Minibinder design log: HNH nuclease domain-containing protein (Cupriavidus taiwanensis)

Target: HNH nuclease domain-containing protein from Cupriavidus taiwanensis; the sequence may be one domain of it: MSSQKFSAAQREAIYKAHNGKCVYTRQLLDLASFHIDHVVPEELADDQTALEEVKRKLNLDEKFDLFGYANLLLATPGANMQKGSRVFNPDDCRFYLGIAEAKKPDVLGHLRVIAS
Starting binder, a 94-residue minibinder and the first parent sequence: ERERERERERERERERYREIVRKLKSKGRLTPSGIAELFLKNASNSESIKVFLEVVFGDDPVAIENFLKYLVRNGLIHPDSEKYKILREVLYEQ

Folding the sequences together gives this model.
Amino acid sequence: MSSQKFSAAQREAIYKAHNGKCVYTRQLLDLASFHIDHVVPEELADDQTALEEVKRKLNLDEKFDLFGYANLLLATPGANMQKGSRVFNPDDCRFYLGIAEAKKPDVLGHLRVIAS
Amino acid sequence: ERERERERERERERERYREIVRKLKSKGRLTPSGIAELFLKNASNSESIKVFLEVVFGDDPVAIENFLKYLVRNGLIHPDSEKYKILREVLYEQ
């Protein structure tokens, strides 16, 4: 079972793009203690049949990257643990993925500034 | 005087929404569907909609836009409705 690793620059870029707030609780997060959550659980990387089914149900691009910024949100450790490996219903997934997708350009912009 | 009373009304409304949001958080129900239910039951005019969005989403127009899409996608609000027009006004009129 794989676990995605994030550099300090990536963590800061994601934090800034999401205004430092947990998507689930809307609470402002400490840069030192937030979690990065996968909307479509990263565990599906080990189950291609399930991943393709989720992609089909959500009408996701075949190039959808389970580990890409468009699948990542900020969460409190508590909210992330409460979600765990659960797959949201399709409508909730679309809501959260819509947010992550819209913020992806900001993540890349912040990363460029921070890494330069 | 009237402006002071209007602001007191807004603050009372903010407090009401914060309490409901706090209850949803404690029950693990601060989900798009939970927020939608709360919105549809409580936010009925331009001012109350703006206060609701402020309390729930703050200054995050991306979240508000995706909430609008959620409402439309699920048939909870019609694009011709007054609530839809007000939501668009909030998103695009700074």

Each effect reported here rests on how a structure prediction model scored the interface; the structures and outcomes are computed, not measured, and whether any of these designs really binds is unknown.

1. Y70R in the binder, compared with the parent sequence, was predicted to produce much looser binding, so the parent was kept. Position 70 lies on helix 4, where the binder's Tyr70 packed against Asp91 and Phe95 of the target. Arg70 formed salt bridges with target Asp91 and Asp92 and a hydrogen bond to the backbone of Asp91, but lost Phe95. Binder Asn74 also exchanged its packing on Asp91 for a hydrogen bond. Opposite charges met here, so the contacts alone do not explain so large a drop.

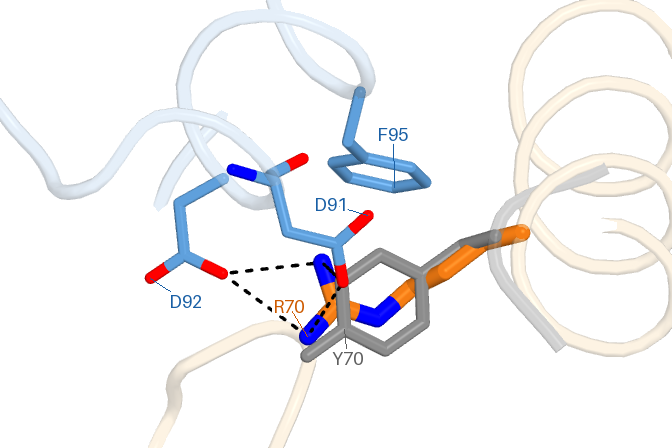
Close-up of Y70R with target residues Asp91, Asp92 and Phe95; the old side chain is gray, the new one orange and the target blue. These views use one predicted model apiece and draw its polar contacts as dashes; the discussion ignores those that don't recur across predictions.

2. Taken on its own, A63I appeared to favor binding in the prediction, and it was carried forward into the parent sequence. The binder's Ala63, also on helix 4, had only marginal contact with target Arg26, Phe95 and Ile99. Ile63 packed on Arg26 and Ile99. Nearby, binder Asp60 gained a hydrogen bond to target Asn19 and lost its salt bridge with Arg26, while keeping the one to Lys103. The likely benefit was a larger nonpolar side chain beside the nonpolar Ile99.

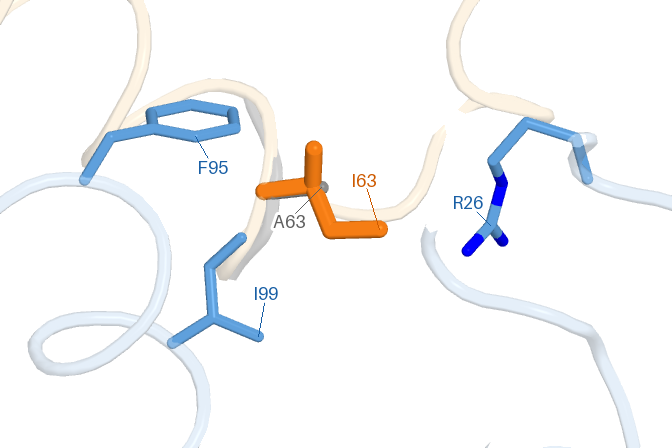
Close-up of A63I with target residues Arg26, Phe95 and Ile99.

3. Against the target, the P32A/I63N form was predicted to perform far worse than the parent sequence, which stayed in place. Binder Pro32, on helix 2, had packed on target Asp92, Phe95 and Tyr96, and Ile63 on Arg26 and Ile99. With both substitutions the model could not place the binder reliably, so there are no new contacts to read. Both changes removed nonpolar bulk, which may have contributed, but the pair cannot be separated.

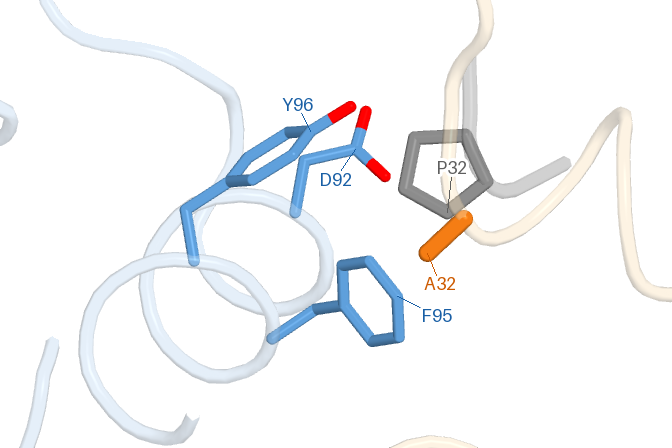
Close-up of P32A with target residues Asp92, Phe95 and Tyr96.

4. P32H was flagged as strongly down in predicted affinity, and the parent sequence was retained. This substitution tested position 32 alone. Pro32 had packed on target Asp92, Phe95 and Tyr96; with His32, no dependable placement of the binder emerged. A plausible reading is that the more polar His was a poor substitute for the compact, nonpolar Pro beside two aromatic residues.

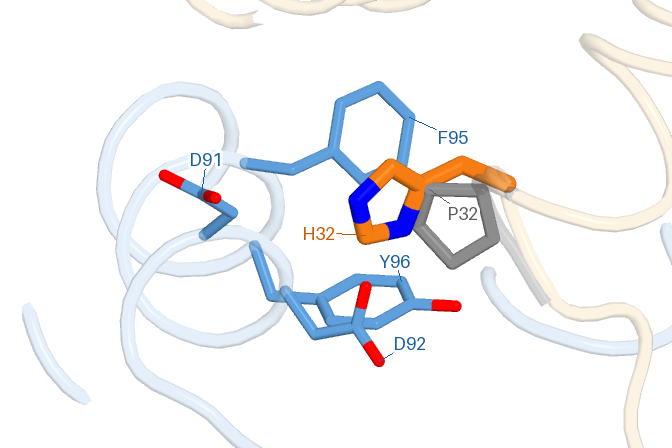
Close-up of P32H with target residues Asp91, Asp92, Phe95 and Tyr96.

5. F67L yielded a binder predicted to grip the target less firmly than the parent sequence, so it was not kept. Residue 67 is on helix 4 of the binder. Phe67 only grazed target Phe95, and Leu67 did the same. The listed contacts therefore do not account for the loss. Leu is smaller and has no aromatic ring, which may matter in ways the contacts do not show.

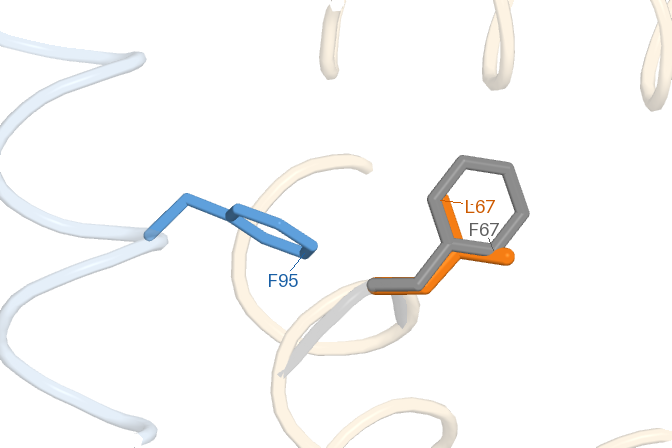
Close-up of F67L with target residue Phe95.

6. All told, the N74D variant was predicted to bind the target more weakly, and the parent sequence stood. Binder Asn74, on helix 4, packed on target Asp91. Asp74 remained packed there, but now brought a second negative charge close to that acidic residue. Repulsion between like charges is the probable cause, since the two side chains are similar in size.

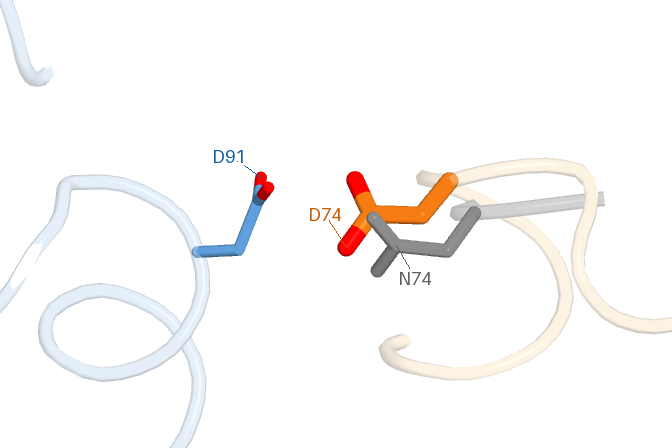
Close-up of N74D with target residue Asp91.

7. K25I in the binder, compared with the parent sequence, was predicted to produce about equivalent binding, and the parent was left unchanged. Lys25, on helix 1, had packed on target Thr25. Ile25 held no steady contact with the target. The lost packing therefore seems to have contributed little to the predicted binding in this version of the binder.

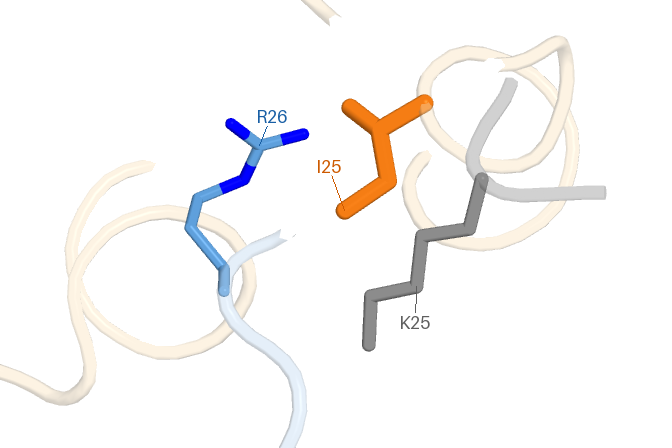
Close-up of K25I, with the old binder laid onto the new pose and target residue Arg26 drawn.

8. Taken on its own, P32R appeared to disfavor binding strongly in the prediction, and the parent sequence was kept. The binder's Pro32 contacts with target Asp92, Phe95 and Tyr96 had no reliable replacement, because the model did not settle on a trustworthy pose. Arg could in principle pair with the acidic Asp92, but its long, charged side chain was probably ill suited to the site Pro32 had filled.

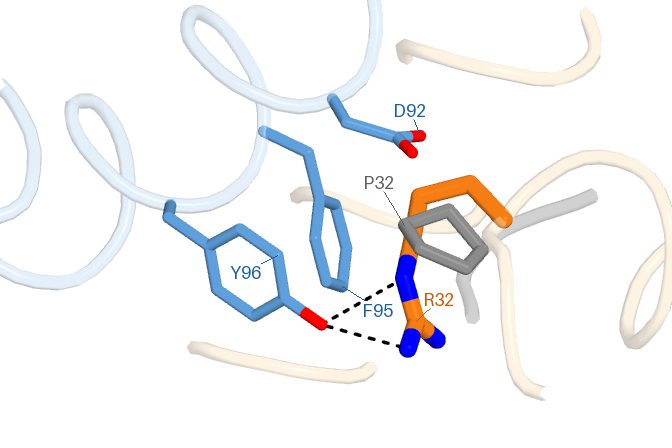
Close-up of P32R with target residues Asp92, Phe95 and Tyr96.

9. Against the target, the P32K form was predicted to perform far worse than the parent sequence, which was carried on unchanged. Once more, Pro32's packing on target Asp92, Phe95 and Tyr96 gave way to a model without a well-defined binding pose. Lys is also long and positively charged, and the chance of attraction to Asp92 evidently did not compensate in the prediction.

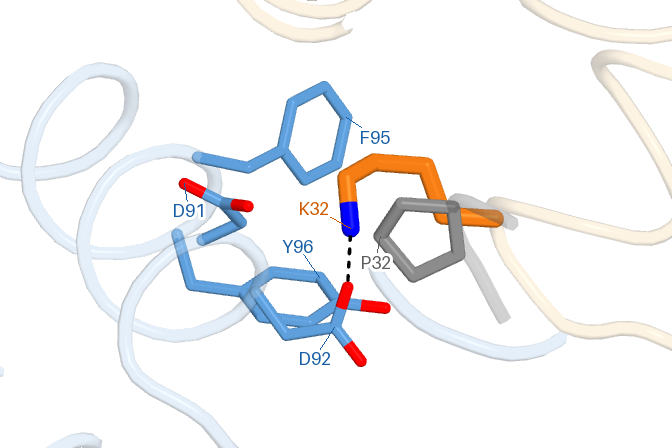
Close-up of P32K with target residues Asp91, Asp92, Phe95 and Tyr96.

10. P32V/D60Y was flagged as strongly down in predicted affinity, leaving the parent sequence in place. Val32 kept packing on target Asp92 and Phe95 and gained a hydrogen bond from its own backbone to Asp92, but lost Tyr96. In the loop before helix 4, binder Asp60 had hydrogen-bonded to target Asn19 and formed a salt bridge with Lys103; Tyr60 packed on Arg26 and Lys103 instead. Losing the acid's charge beside a basic residue may have hurt, but the share of each substitution is unknown.

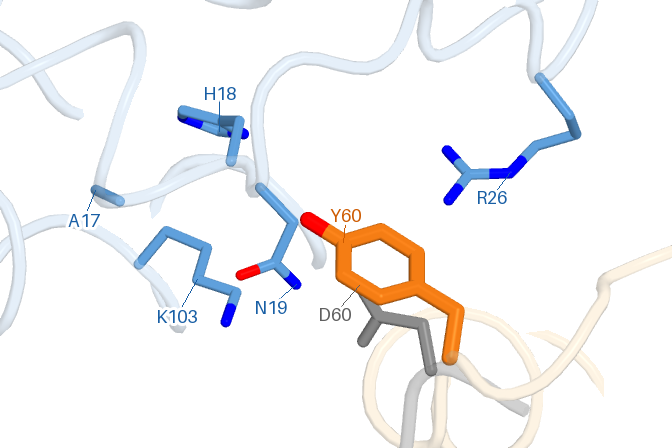
Close-up of D60Y with target residues Ala17, His18, Asn19, Arg26 and Lys103.

11. F57T/I63V yielded a binder predicted to grip the target less firmly than the parent sequence, so neither substitution was adopted. Binder Phe57, on helix 3, had barely reached target Arg26; Thr57 made a hydrogen bond to Arg26 through its backbone. On helix 4, Val63 kept Ile63's packing on Ile99 but lost that on Arg26. The shorter Val may explain part of the decline, though the loss of Phe57 could be equally responsible.

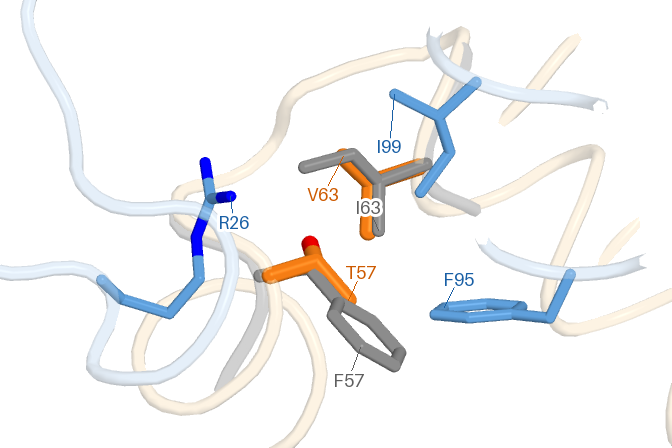
Close-up of I63V and F57T with target residues Arg26, Phe95 and Ile99.

12. All told, the K25L/Y70K variant was predicted to bind the target about as strongly as before, and the parent sequence was retained. Leu25 lost Lys25's packing on target Thr25. Lys70 gave up Tyr70's packing on Phe95 but formed salt bridges with Asp91 and Asp92. Binder Ser33 gained hydrogen bonds to Asp92 through both backbone and side chain, and Asn74 exchanged packing on Asp91 for a hydrogen bond. The new polar contacts may have offset the lost packing, but the two substitutions were not tested apart.

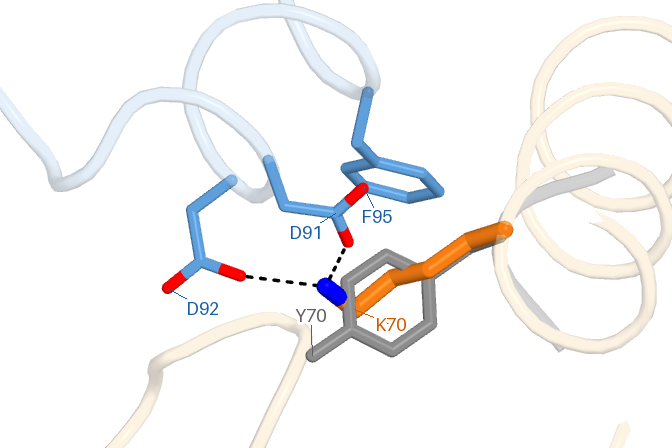
Close-up of Y70K with target residues Asp91, Asp92 and Phe95.

13. V56I in the binder, compared with the parent sequence, was predicted to produce about equivalent binding, and the parent was kept. Val56, on helix 3, sat at the very edge of the interface near target Arg26, and Ile56 did likewise. Both side chains are nonpolar, and the slightly larger one added no firm contact, which fits the flat result.

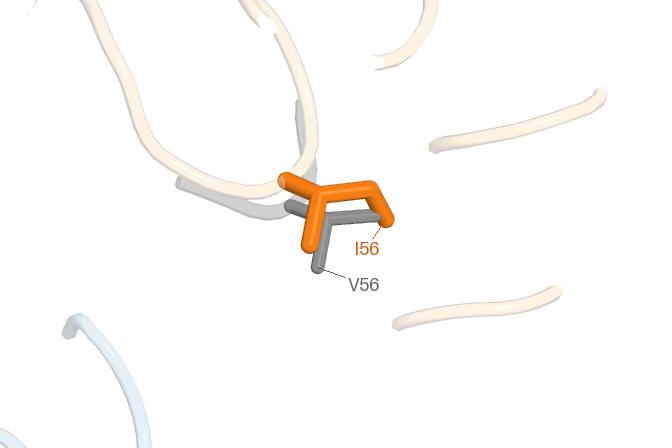
Close-up of V56I, with no target residue close enough to be drawn.

14. Taken together, V21F/G58D appeared to favor binding in the prediction, and both substitutions entered the parent sequence. On helix 1, Val21 had no steady target contact, whereas Phe21 packed on target Thr25 and Arg26. In the loop after helix 3, Gly58 had hardly touched Lys21; Asp58 packed on it and formed a salt bridge. Binder Lys25 also gained a hydrogen bond to target Gln27. Added aromatic surface and opposite charge are both plausible contributors, but this step does not divide the gain between them.

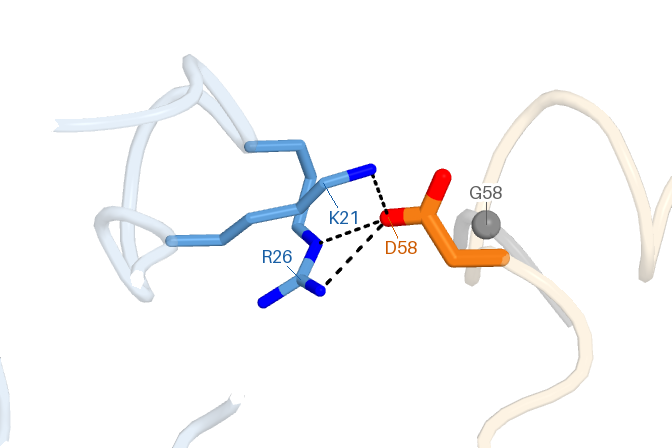
Close-up of G58D with target residues Lys21 and Arg26.

15. Against the target, the D58F form was predicted to perform worse than the parent sequence, which was kept with Asp58. Phe58 still packed on target Lys21 and added packing on Arg26, but the salt bridge between Asp58 and Lys21 was gone. The loss of a negative charge facing basic residues is the likely reason, as the packing itself had not shrunk.

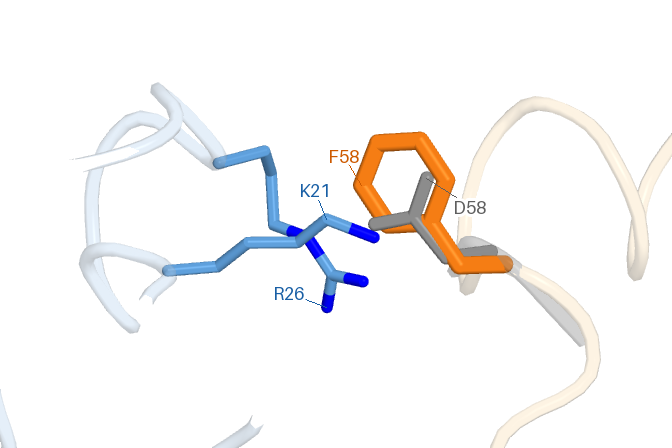
Close-up of D58F with target residues Lys21 and Arg26.

16. R88K was flagged as flat in predicted affinity, and the parent sequence was unchanged. Position 88 is on helix 5 of the binder, and neither Arg88 nor Lys88 held a steady contact with the target. The substitution also preserved the positive charge, so little effect would be expected.

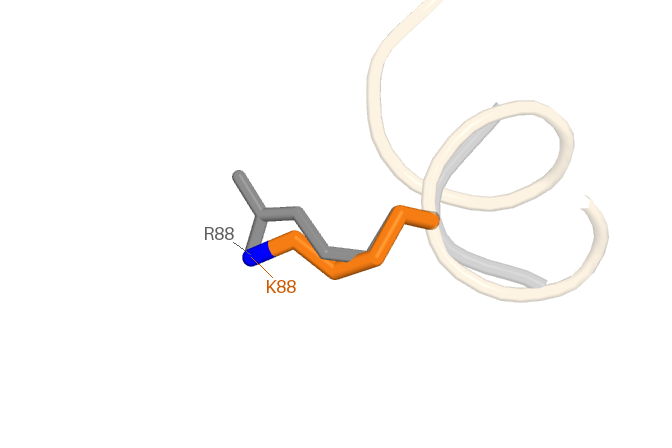
Close-up of R88K, with no target residue close enough to be drawn.

17. L30N yielded a binder predicted to grip the target more firmly than the parent sequence, and it was carried forward. Binder Leu30, in the loop after helix 1, had packed on target Thr25. The Asn30 side chain instead hydrogen-bonded to the backbone of Tyr24. Lys25 moved its hydrogen bond from Gln27 to the backbone of Thr25, while Phe21 lost its packing on Thr25. A polar side chain able to hydrogen-bond with exposed backbone probably suited this spot better than a nonpolar one.

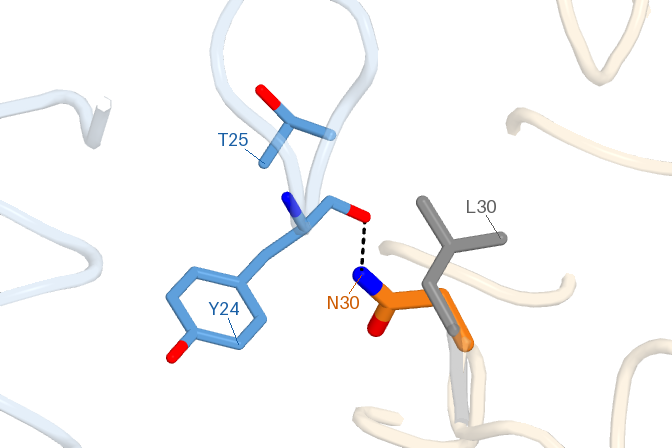
Close-up of L30N with target residues Tyr24 and Thr25.

The overall best design was the product of step 17. It carries V21F, L30N, G58D and A63I relative to the starting binder, and was predicted to bind far more strongly than that start.

Final binder: ERERERERERERERERYREIFRKLKSKGRNTPSGIAELFLKNASNSESIKVFLEVVFDDDPVIIENFLKYLVRNGLIHPDSEKYKILREVLYEQ

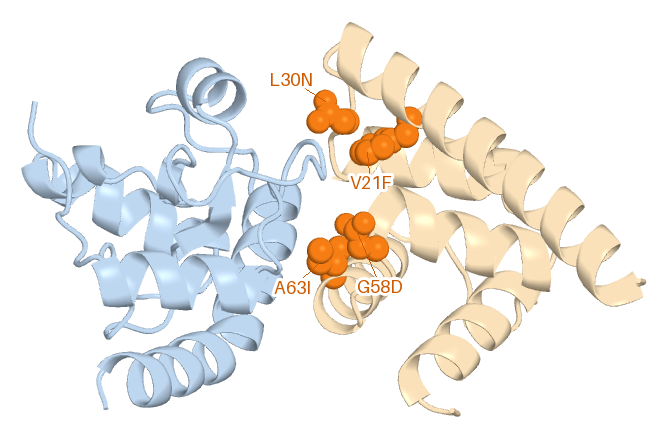
The whole final complex, with the target pale blue, the binder pale orange, and the side chains that differ from the start shown as orange spheres.

What this target wants from a binder

The predictions favor a nonpolar core flanked by well-placed charges. Pro32 belongs against target Asp92, Phe95 and Tyr96: His, Arg and Lys each failed there alone, and Ala and Val failed in combination with other changes. At position 63, Ile beside Ile99 was favored over Ala; Val and Asn were tried only alongside other substitutions. Phe67 was preferred to Leu, for reasons the contacts leave open.

Around target Lys21, Arg26 and Lys103, the binder should present acids. Asp58 was favored over Phe, and Asp60 is probably worth keeping, though it was changed only together with Pro32. Near Asp91, a further acid at position 74 should be avoided. Position 70 is less clear: Tyr was strongly preferred to Arg, yet Lys was tolerated alongside K25L, so positive charge alone does not settle the matter.

Asn30 suits the exposed backbone at Tyr24, and Phe21 may help by covering Arg26, although it was never tested apart from G58D. Position 25 tolerated Ile, so it offers some freedom. Val62, Asn66 and Arg73 also contact the target in the final model, on helix 4, but were never varied; keeping them is a cautious choice, not a tested lesson.